The target was a helix-turn-helix transcriptional regulator from Bacillaceae.

Target sequence: MVHYEPSSFHLIREIKRMMTEKEYYFLLRRKKKITHIEIAKHIGCSQSLISRYERGNSDMSKIKIEKYRSYIDQK

Starting nanobody, numbered sequentially along the chain: QVQLQESGGGLVQPGGSLTLSCAASGYIKGIEWMGWFRQAPGKENEGVAAIDVELGILTYADSVKGRFTISRDNAKDTVYLRMNSLKPEDTAIYYCASIDDFFVSSGDYTYWGQGTQVTVSS

In silico complex, binder last:
């Protein structure tokens, strides 16, 4: 078999490599239908901060980013 | 099941352009990502460009940024890879793939086309 198909996990891993962690979590949040309001309540900030963070218009503290990502992962 | 049909490969001179297309059919409602991957002789398969179907977010390998453009025609369920400023190192078999289970990562719903050869040579 000269033209071997790569494993399914390889394809997924390659796409994840081509994106930033911010992009990955933005997509995952949208896929899981987690609203800005819902996640802002969880981490104790305004929903506008979440929106601006995702658009690249503002930073969040490292602790807030960790809570944001952990909430999305676990939901 | 998803069926993928690629077209548009061929022989082109350095600096030239090609556009690859990939038509999806079957159960396409669940596709989360479509993308292009390539395998050059003696090298591992690498991602080239991909598009998230729901939101249209694009991602590219660093080696092709600024030269390749992925796009999707929602009406035809077709993904394109416009390749400009082609170099000999772009020579590879290019594969279209679709992924239904990107976030779950089960590996059960990843589909793959037959491949189309792109050769960049004088």
């Amino acid at each position: 078999m000269v033209h071997y198909e790569p494993s399914s996990f390889h394809l997924i891993r390659e796409i994840k490599r081509m994106m930033t962690e911010k992009e990955y979590y933005f997509l995952l949040r949208r896929k899981k239908k987690i609203t800005h309001i819902e996640i802002a309540k969880h981490i104790g900030c305004s929903q506008s901060l979440i929106s601006r963070y995702e658009r690249g218009n503002s930073d969040m503290s490292k602790i807030k980013i960790e809570k944001y990502r952990s909430y999305i992962d676990q939901k | 099941q998803v069926q993928l049909q690629e077209s548009g490969g061929g022989l082109v001179q350095p600096g030239g352009s090609l556009t690859l297309s990939c038509a999806a059919s079957g159960y396409i409602k669940g596709i989360e990502w479509m993308g292009w991957f390539r395998q050059a002789p003696g090298k591992e398969n690498e991602g080239v460009a991909a598009i998230d179907v729901e939101l249209g977010i694009l991602t590219y390998a660093d080696s092709v940024k600024g030269r390749f453009t992925i796009s999707r025609d929602n009406a035809k369920d077709t993904v394109y890879l416009r390749m400009n400023s082609l170099k000999p190192e772009d020579t590879a078999i290019y594969y279209c793939a679709s992924i239904d289970d990107f976030f779950v990562s089960s590996g059960d719903y990843t589909y793959w086309g037959q491949g189309t050869q792109v050769t960049v040579s004088s």

All structures and binding effects described here were computed predictions, not laboratory measurements.

The first step swapped the nanobody's Ala50 to Gly, Glu54 to Arg and Phe103 to Trp, and was predicted to impair binding. Ala50 had rested against target Ile15, Glu54 had grazed target Lys31, and Phe103 had nestled among target Tyr24, Leu27, Leu28 and Lys31. Tryptophan may have been too bulky there, but the variant could not be placed reliably, leaving the cause open. The starting design remained the template, the best design so far and the basis for the next swaps.

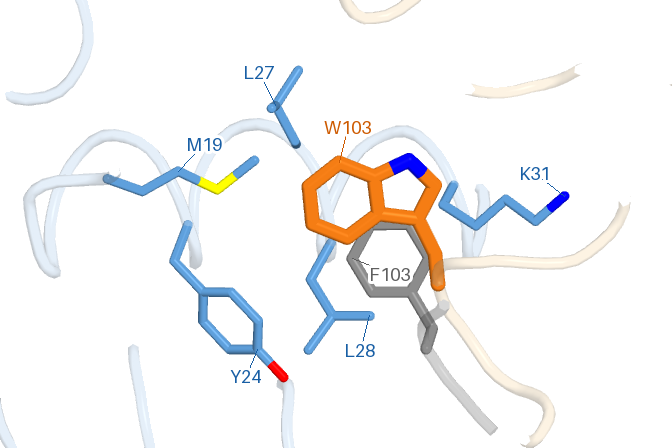
Phe103 to Trp is shown near target Tyr24, Leu27, Leu28 and Lys31, with the old side chain gray, the new one orange and target residues blue. In every panel, a dashed line is a polar contact in that particular model; a bond that most other predictions lack is treated as absent in the text.

Step two changed Ile99 to Leu and Phe102 to Leu, both in CDR3, and computed binding went up. Leu99 still touched target Leu11 and Ile12. Leu102 kept target Ile12, Ile15 and Lys16 while trading Tyr24 for Met19, and binder Asp101 gained a salt bridge to target Lys31. Both swaps preserved hydrophobic contact with a largely nonpolar helix face, though neither could be credited alone. This became the template.

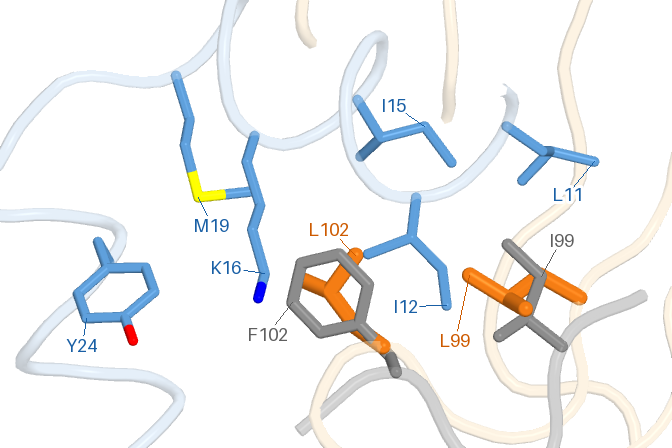
Phe102 to Leu and Ile99 to Leu are shown with target Leu11, Ile12, Ile15, Met19 and Tyr24.

Step three combined Ala50 to Pro, Glu54 to Asp and Asp101 to Tyr. Computed binding went down sharply, and the template stayed. Glu54 and Asp101 had formed salt bridges with target Arg30 and Lys31, respectively. No dependable complex emerged, so broken bridges or a strand distorted by proline were only possible explanations.

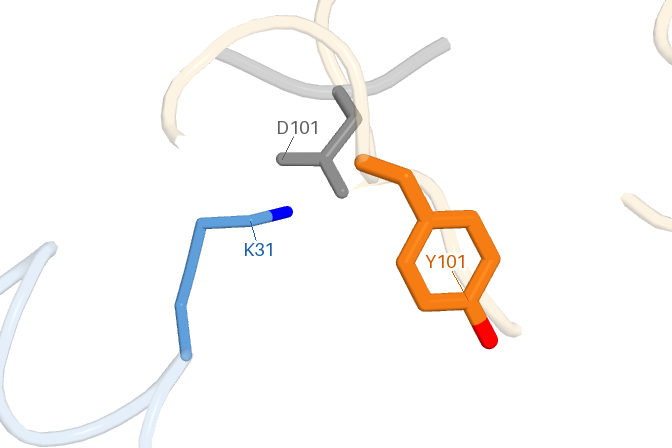
Asp101 to Tyr is shown beside target Lys31.

With Glu32 to Gln, Ala50 to Trp and Thr59 to Tyr, the fourth variant was predicted to bind worse and was dropped. Trp50 reached beyond target Ile15 to Leu11 and Met18, and Tyr59 added target Met19. However, Gln32 lost the salt bridge to target Lys31, while binder Phe37 left target Ile15 and binder Ile57 left target Phe26 and Leu27. The added bulk may have displaced its neighbors.

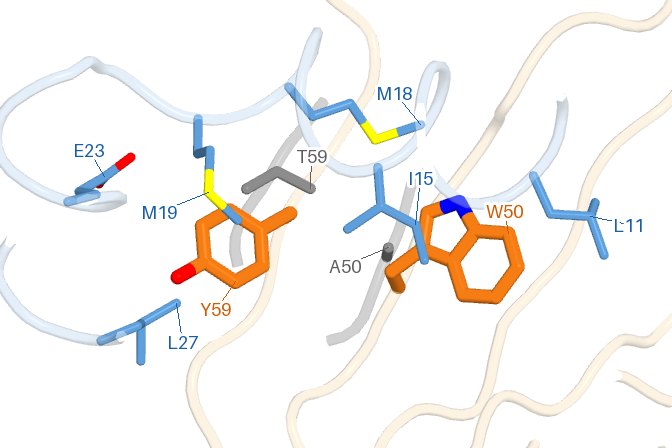
Thr59 to Tyr and Ala50 to Trp appear with target Leu11, Ile15, Met18 and Met19.

In step five, Val53 to Ile and Leu55 to Glu in CDR2 left computed binding about the same. Position 53 had no lasting contact with either side chain. Glu55 kept leucine's contacts with target Phe26 and Arg30, added Leu27 and formed a salt bridge with Arg30. Despite the matching charges, the pair brought no clear gain and was not adopted.

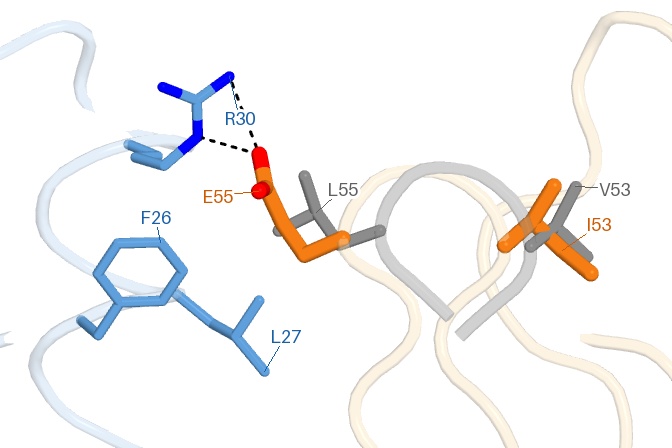
Leu55 to Glu and Val53 to Ile appear with target Phe26, Leu27 and Arg30.

Step six, Glu54 to Asp with Asp101 to Glu, was predicted to impair binding and was set aside. Both swaps conserved charge, yet the respective salt bridges to target Arg30 and Lys31 disappeared. A salt bridge needs suitable geometry, and one methylene group fewer or more probably misplaced each carboxylate.

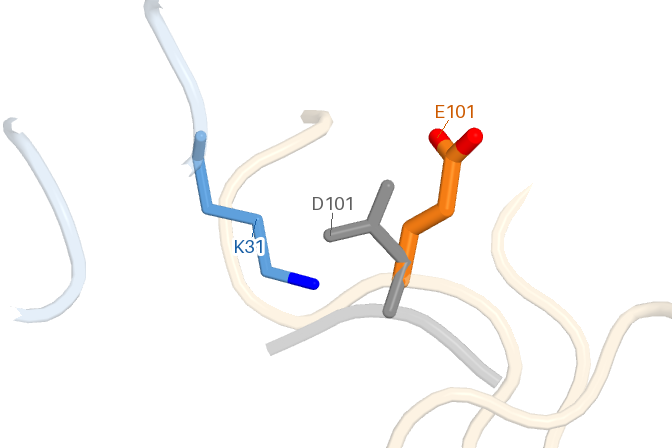
Asp101 to Glu is drawn with target Lys31.

Step seven introduced Leu55 to Phe, Asp101 to Tyr and Phe103 to Leu. Computed binding went down, so the template held. Phe55 met the same target residues as before, but Tyr101 gave up the bridge to target Lys31 and only brushed Ile12. Leu103 exchanged target Lys31 for Lys16, while binder Leu102 lost target Lys16 and Met19, suggesting a less snug fit for CDR3.

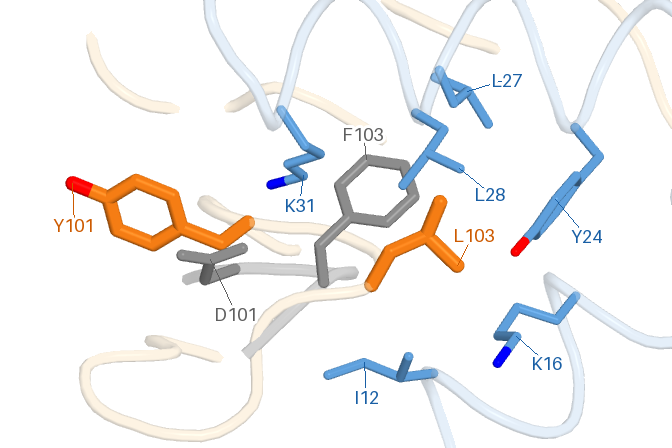
Phe103 to Leu and Asp101 to Tyr are shown with target Ile12, Lys16, Tyr24, Leu27, Leu28 and Lys31.

After Trp33 to Phe, Ser105 to Pro and Thr110 to Ser in step eight, predicted binding was essentially unchanged. The smaller ring at 33 still covered target Ile15, Met19 and Leu27, and Pro105 stayed against target Phe9. Ser110 kept target Ser8 but lost Leu11. The swaps appeared tolerated, though the template did not change.

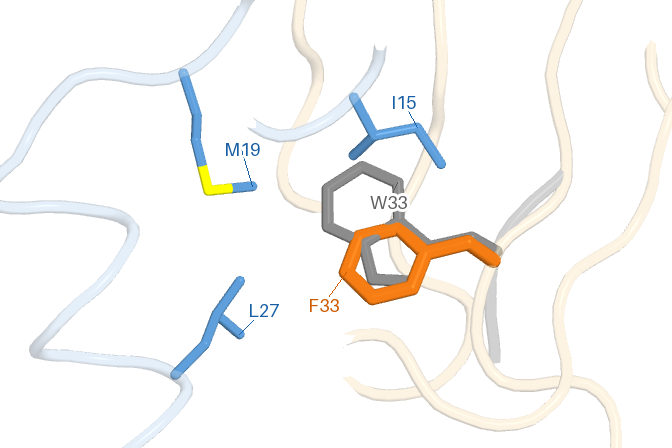
Trp33 to Phe is shown among target Ile15, Met19 and Leu27.

The ninth variant carried Ser98 to Asp, Phe103 to Asn and Ser105 to Ala. It was predicted to bind worse and was discarded. None of the new residues held a stable contact, and binder Asp101 lost its salt bridge, although new bridges formed from CDR2. Small, polar asparagine was plausibly a poor substitute for a ring covering target Tyr24, Leu27 and Leu28.

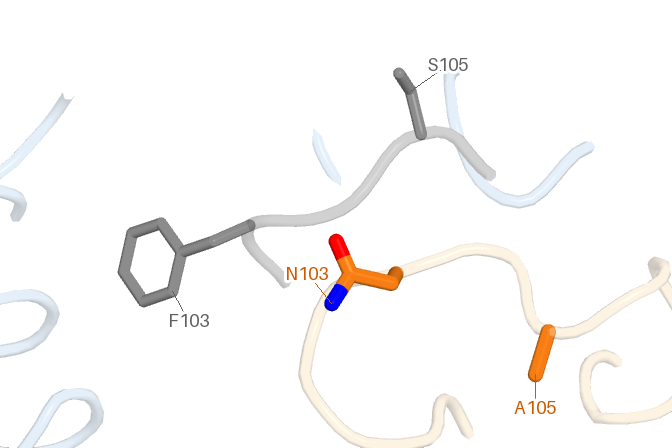
Phe103 to Asn and Ser105 to Ala are shown with the old binder overlaid on the new pose and no target residue near enough to draw.

Step ten made four swaps: Leu55 to Lys, Asp101 to Gly, Leu102 to Tyr and Val104 to Ile. They were predicted to impair binding severely and were not kept. Without a trustworthy complex, only chemistry offered clues. Lys55 could have repelled target Arg30, Gly101 had no charge to pair with target Lys31, and Tyr102 brought a hydroxyl to a mostly nonpolar site.

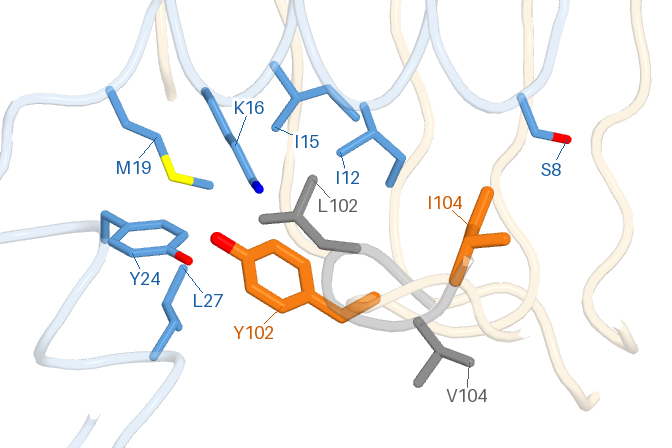
Leu102 to Tyr and Val104 to Ile appear with target Ile12, Ile15, Lys16 and Met19.

Step eleven tried Leu102 to Tyr, Phe103 to Tyr and Asp108 to Thr, and computed binding went down, leaving the template in place. Neither tyrosine maintained the packing of its predecessor, binder Asp101 lost its bridge, and Thr108 only skimmed target Ser8 and Ile12. Burying a hydroxyl without a partner is costly, which may explain why both rings disengaged.

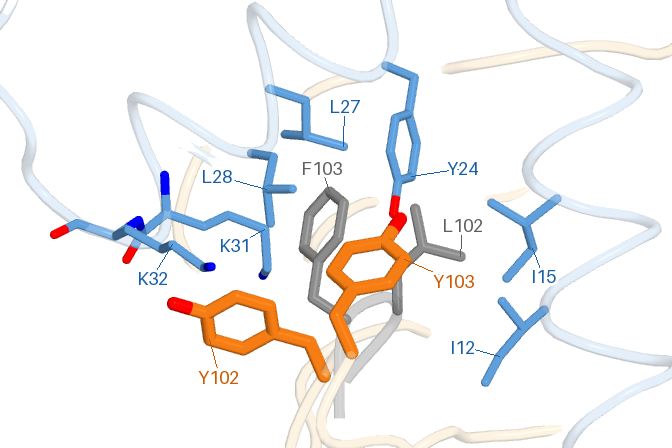
Phe103 to Tyr and Leu102 to Tyr are drawn with target Ile12, Ile15, Tyr24, Leu27 and Leu28.

Step twelve brought together Trp33 to Phe, Leu55 to Glu, Leu102 to Phe and Thr110 to Ser. This design was predicted to bind better and became the template. Phe102 kept all of leucine's partners and added target Tyr24, while Glu55 bridged to target Arg30. Phe33 lost target Leu27, Ser110 lost target Leu11, and binder Asp101 lost its bridge. The other three swaps had appeared in neutral steps, which pointed toward Phe102 without isolating it.

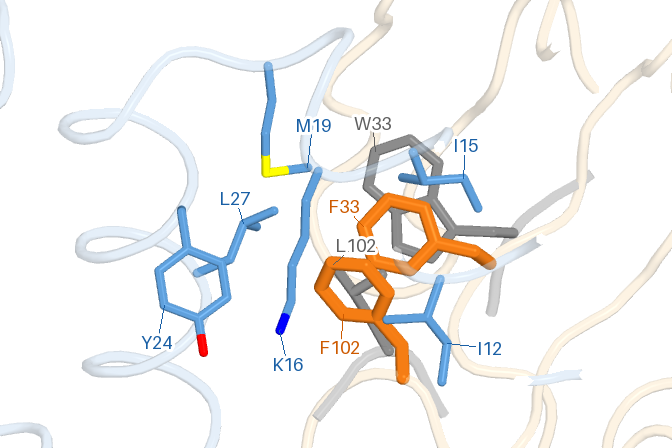
Leu102 to Phe and Trp33 to Phe appear with target Ile12, Ile15, Met19, Tyr24 and Leu27.

In step thirteen, Phe103 to Tyr, Ser105 to Leu and Gly107 to Arg were predicted to impair binding and were dropped. Leu105 settled against target Ile12, but Arg107 found no steady partner. Tyr103 lost target Tyr24, and neighboring binder Phe102 lost target Met19, again suggesting that a hydroxyl disturbed this cluster.

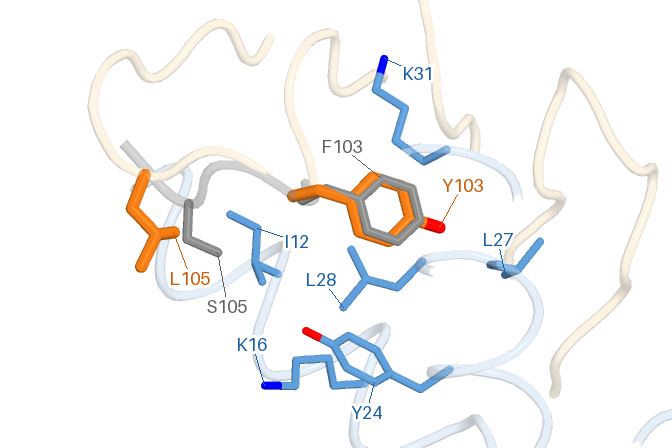
Phe103 to Tyr and Ser105 to Leu are shown with target Ile12, Tyr24, Leu27, Leu28 and Lys31.

Step fourteen swapped Leu99 to Phe, Asp101 to Ser, Ser106 to Leu and Ser110 to Ala. Computed binding went down steeply, and the template was retained. Phe99 still met target Leu11, Ile12 and Ile15, Leu106 lay against target Phe9, and Ala110 made a backbone hydrogen bond to target Ser8. Position 101 lost its hydrogen bond to that serine, and binder Phe102 lost target Tyr24. These modest changes did not explain so large a drop.

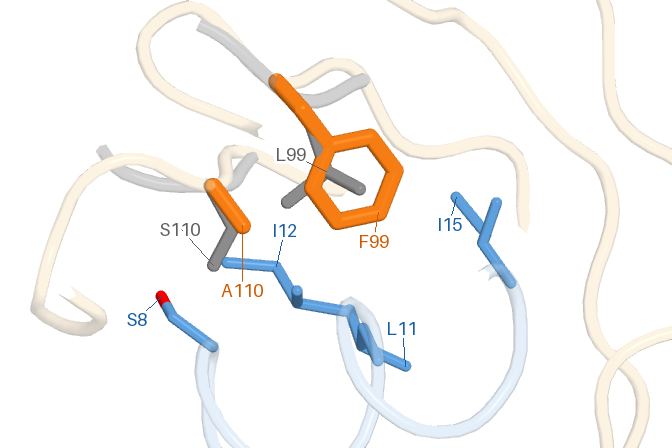
Leu99 to Phe and Ser110 to Ala appear with target Ser8, Leu11, Ile12 and Ile15.

The fifteenth variant, with Glu55 to Asp, Phe102 to Leu and Asp108 to Phe, was predicted to bind worse and was not kept. Asp55 preserved the bridge to target Arg30 but no longer reached Leu27, Leu102 lost target Tyr24, and binder Ala50 left target Ile15. New packing by Phe108 on target Ser8, Phe9 and Ile12 and a restored bridge from binder Asp101 apparently did not compensate.

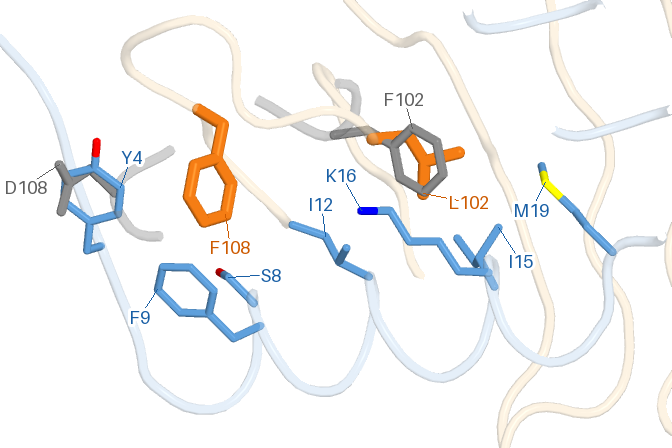
Phe102 to Leu and Asp108 to Phe are drawn with target Ser8, Phe9, Ile12, Ile15 and Met19.

Step sixteen changed Ile57 to Val, Ser105 to Asp and Asp108 to Ala. It was predicted to improve binding and supplied the next template. Val57 retained target Glu23, Phe26 and Leu27, while Asp105 made no lasting contact. Ala108 formed a backbone hydrogen bond to target Ser8, which aspartate had merely grazed. Binder Asn45 gained a hydrogen bond to target His10, and binder Asp101 regained target Lys31, so a small resettling of the interface may have helped.

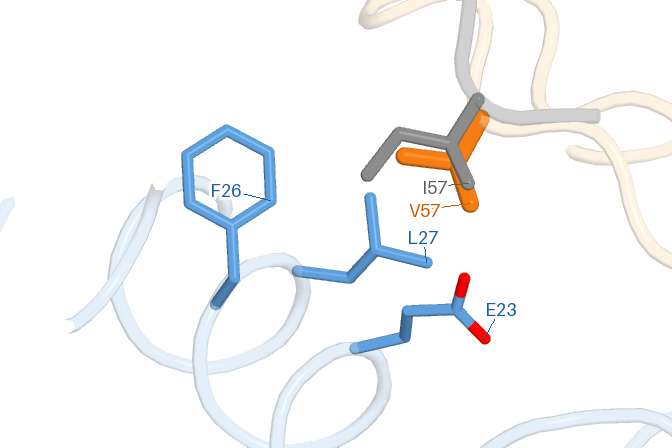
Ile57 to Val is shown beside target Glu23, Phe26 and Leu27.

With Phe33 to Asn, Glu55 to Gly and Phe102 to Trp in step seventeen, computed binding went far down, and the template stood. The variant had no reliable placement to interpret. Both phenylalanines had touched target Ile15 and Met19, and Glu55 had paired with target Arg30, so hydrophobic packing and charge pairing may have suffered together.

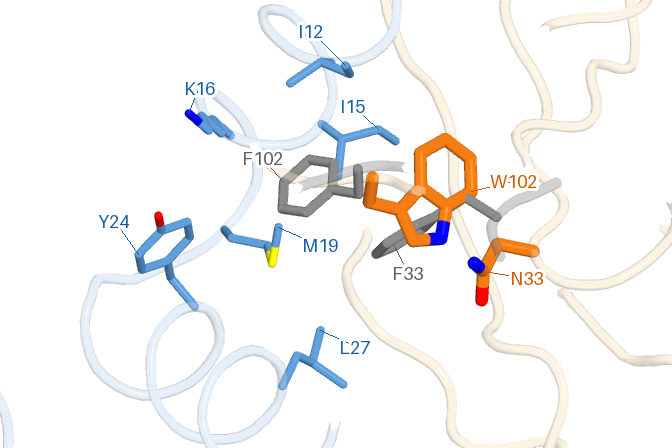
Phe102 to Trp and Phe33 to Asn appear with target Ile12, Ile15, Met19 and Tyr24.

Step eighteen tested Asp52 to Glu, Phe102 to Leu and Phe103 to Leu. The result was predicted to bind worse and was set aside. Glu52 stayed on target Leu27, but Leu102 lost target Met19 and Tyr24, and Leu103 lost target Tyr24 and Leu27. Although hydrophobic, the two leucines seemed too small as a pair to cover the same surface.

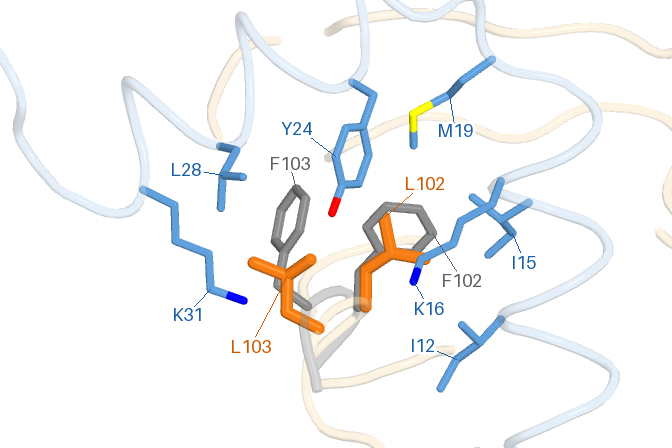
Phe102 to Leu and Phe103 to Leu are shown with target Ile15, Met19, Tyr24, Leu28 and Lys31.

Step nineteen swapped Asp52 to Ala, Asp105 to Pro and Tyr109 to Lys. Computed binding went up, and all three were kept. Ala52 still touched target Leu27, perhaps benefiting from having no charge beside that nonpolar residue. Pro105 lay against target Phe9 and Ile12, where aspartate had found no hold, while Lys109, like tyrosine, only brushed target Ser8. Their separate contributions were not resolved.

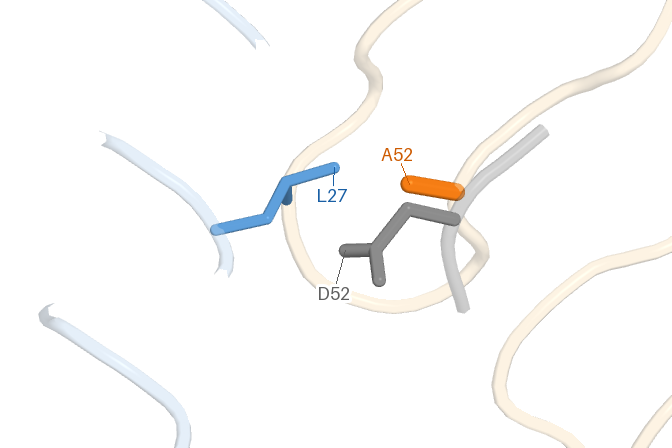
Asp52 to Ala is drawn beside target Leu27.

The design from step nineteen was the best overall, with a confidently modelled interface, and was predicted to bind far better than the start. It carried Trp33 to Phe, Asp52 to Ala, Leu55 to Glu, Ile57 to Val, Ile99 to Leu, Ser105 to Pro, Asp108 to Ala, Tyr109 to Lys and Thr110 to Ser, with position 102 back at its original phenylalanine.

Final nanobody: QVQLQESGGGLVQPGGSLTLSCAASGYIKGIEFMGWFRQAPGKENEGVAAIAVEEGVLTYADSVKGRFTISRDNAKDTVYLRMNSLKPEDTAIYYCASLDDFFVPSGAKSYWGQGTQVTVSS

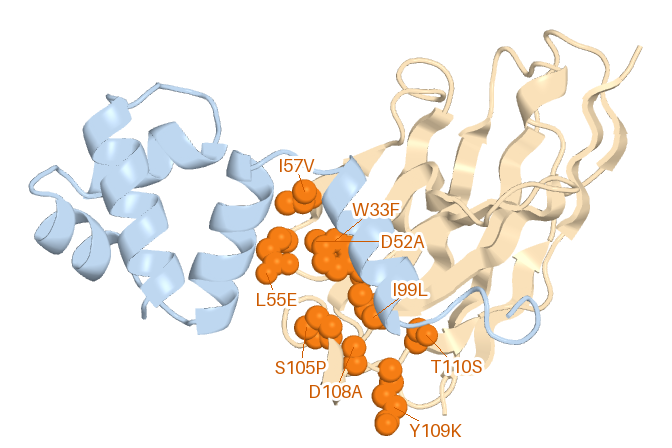
The whole final complex is shown with the target pale blue, the binder pale orange and side chains that differ from the start as orange spheres.

Overall, the predictions favored a binder that covered the nonpolar faces of two target helices. Binder Phe102 and Phe103 were central, together spanning target Ile12, Ile15, Met19, Tyr24, Leu27 and Leu28. Leucine was workable at 102, but every variant that replaced Phe103 was predicted to bind worse. Support on the binder came from an aromatic ring at 33, alanines at 50 and 52, aliphatic residues at 57 and 99, Pro105, and framework Phe37 and Trp112.

Around that core, the predictions favored binder Glu54 and Glu55 facing target Arg30, binder Glu32 and Asp101 facing target Lys31, and small residues at 108 and 110 making backbone hydrogen bonds to target Ser8. They argued against tyrosine or tryptophan at 102 or 103, asparagine in place of a core ring, replacing Ala50, and changing the length of the bridging acids. Because the swaps always came in groups, these preferences were inferred from patterns across steps.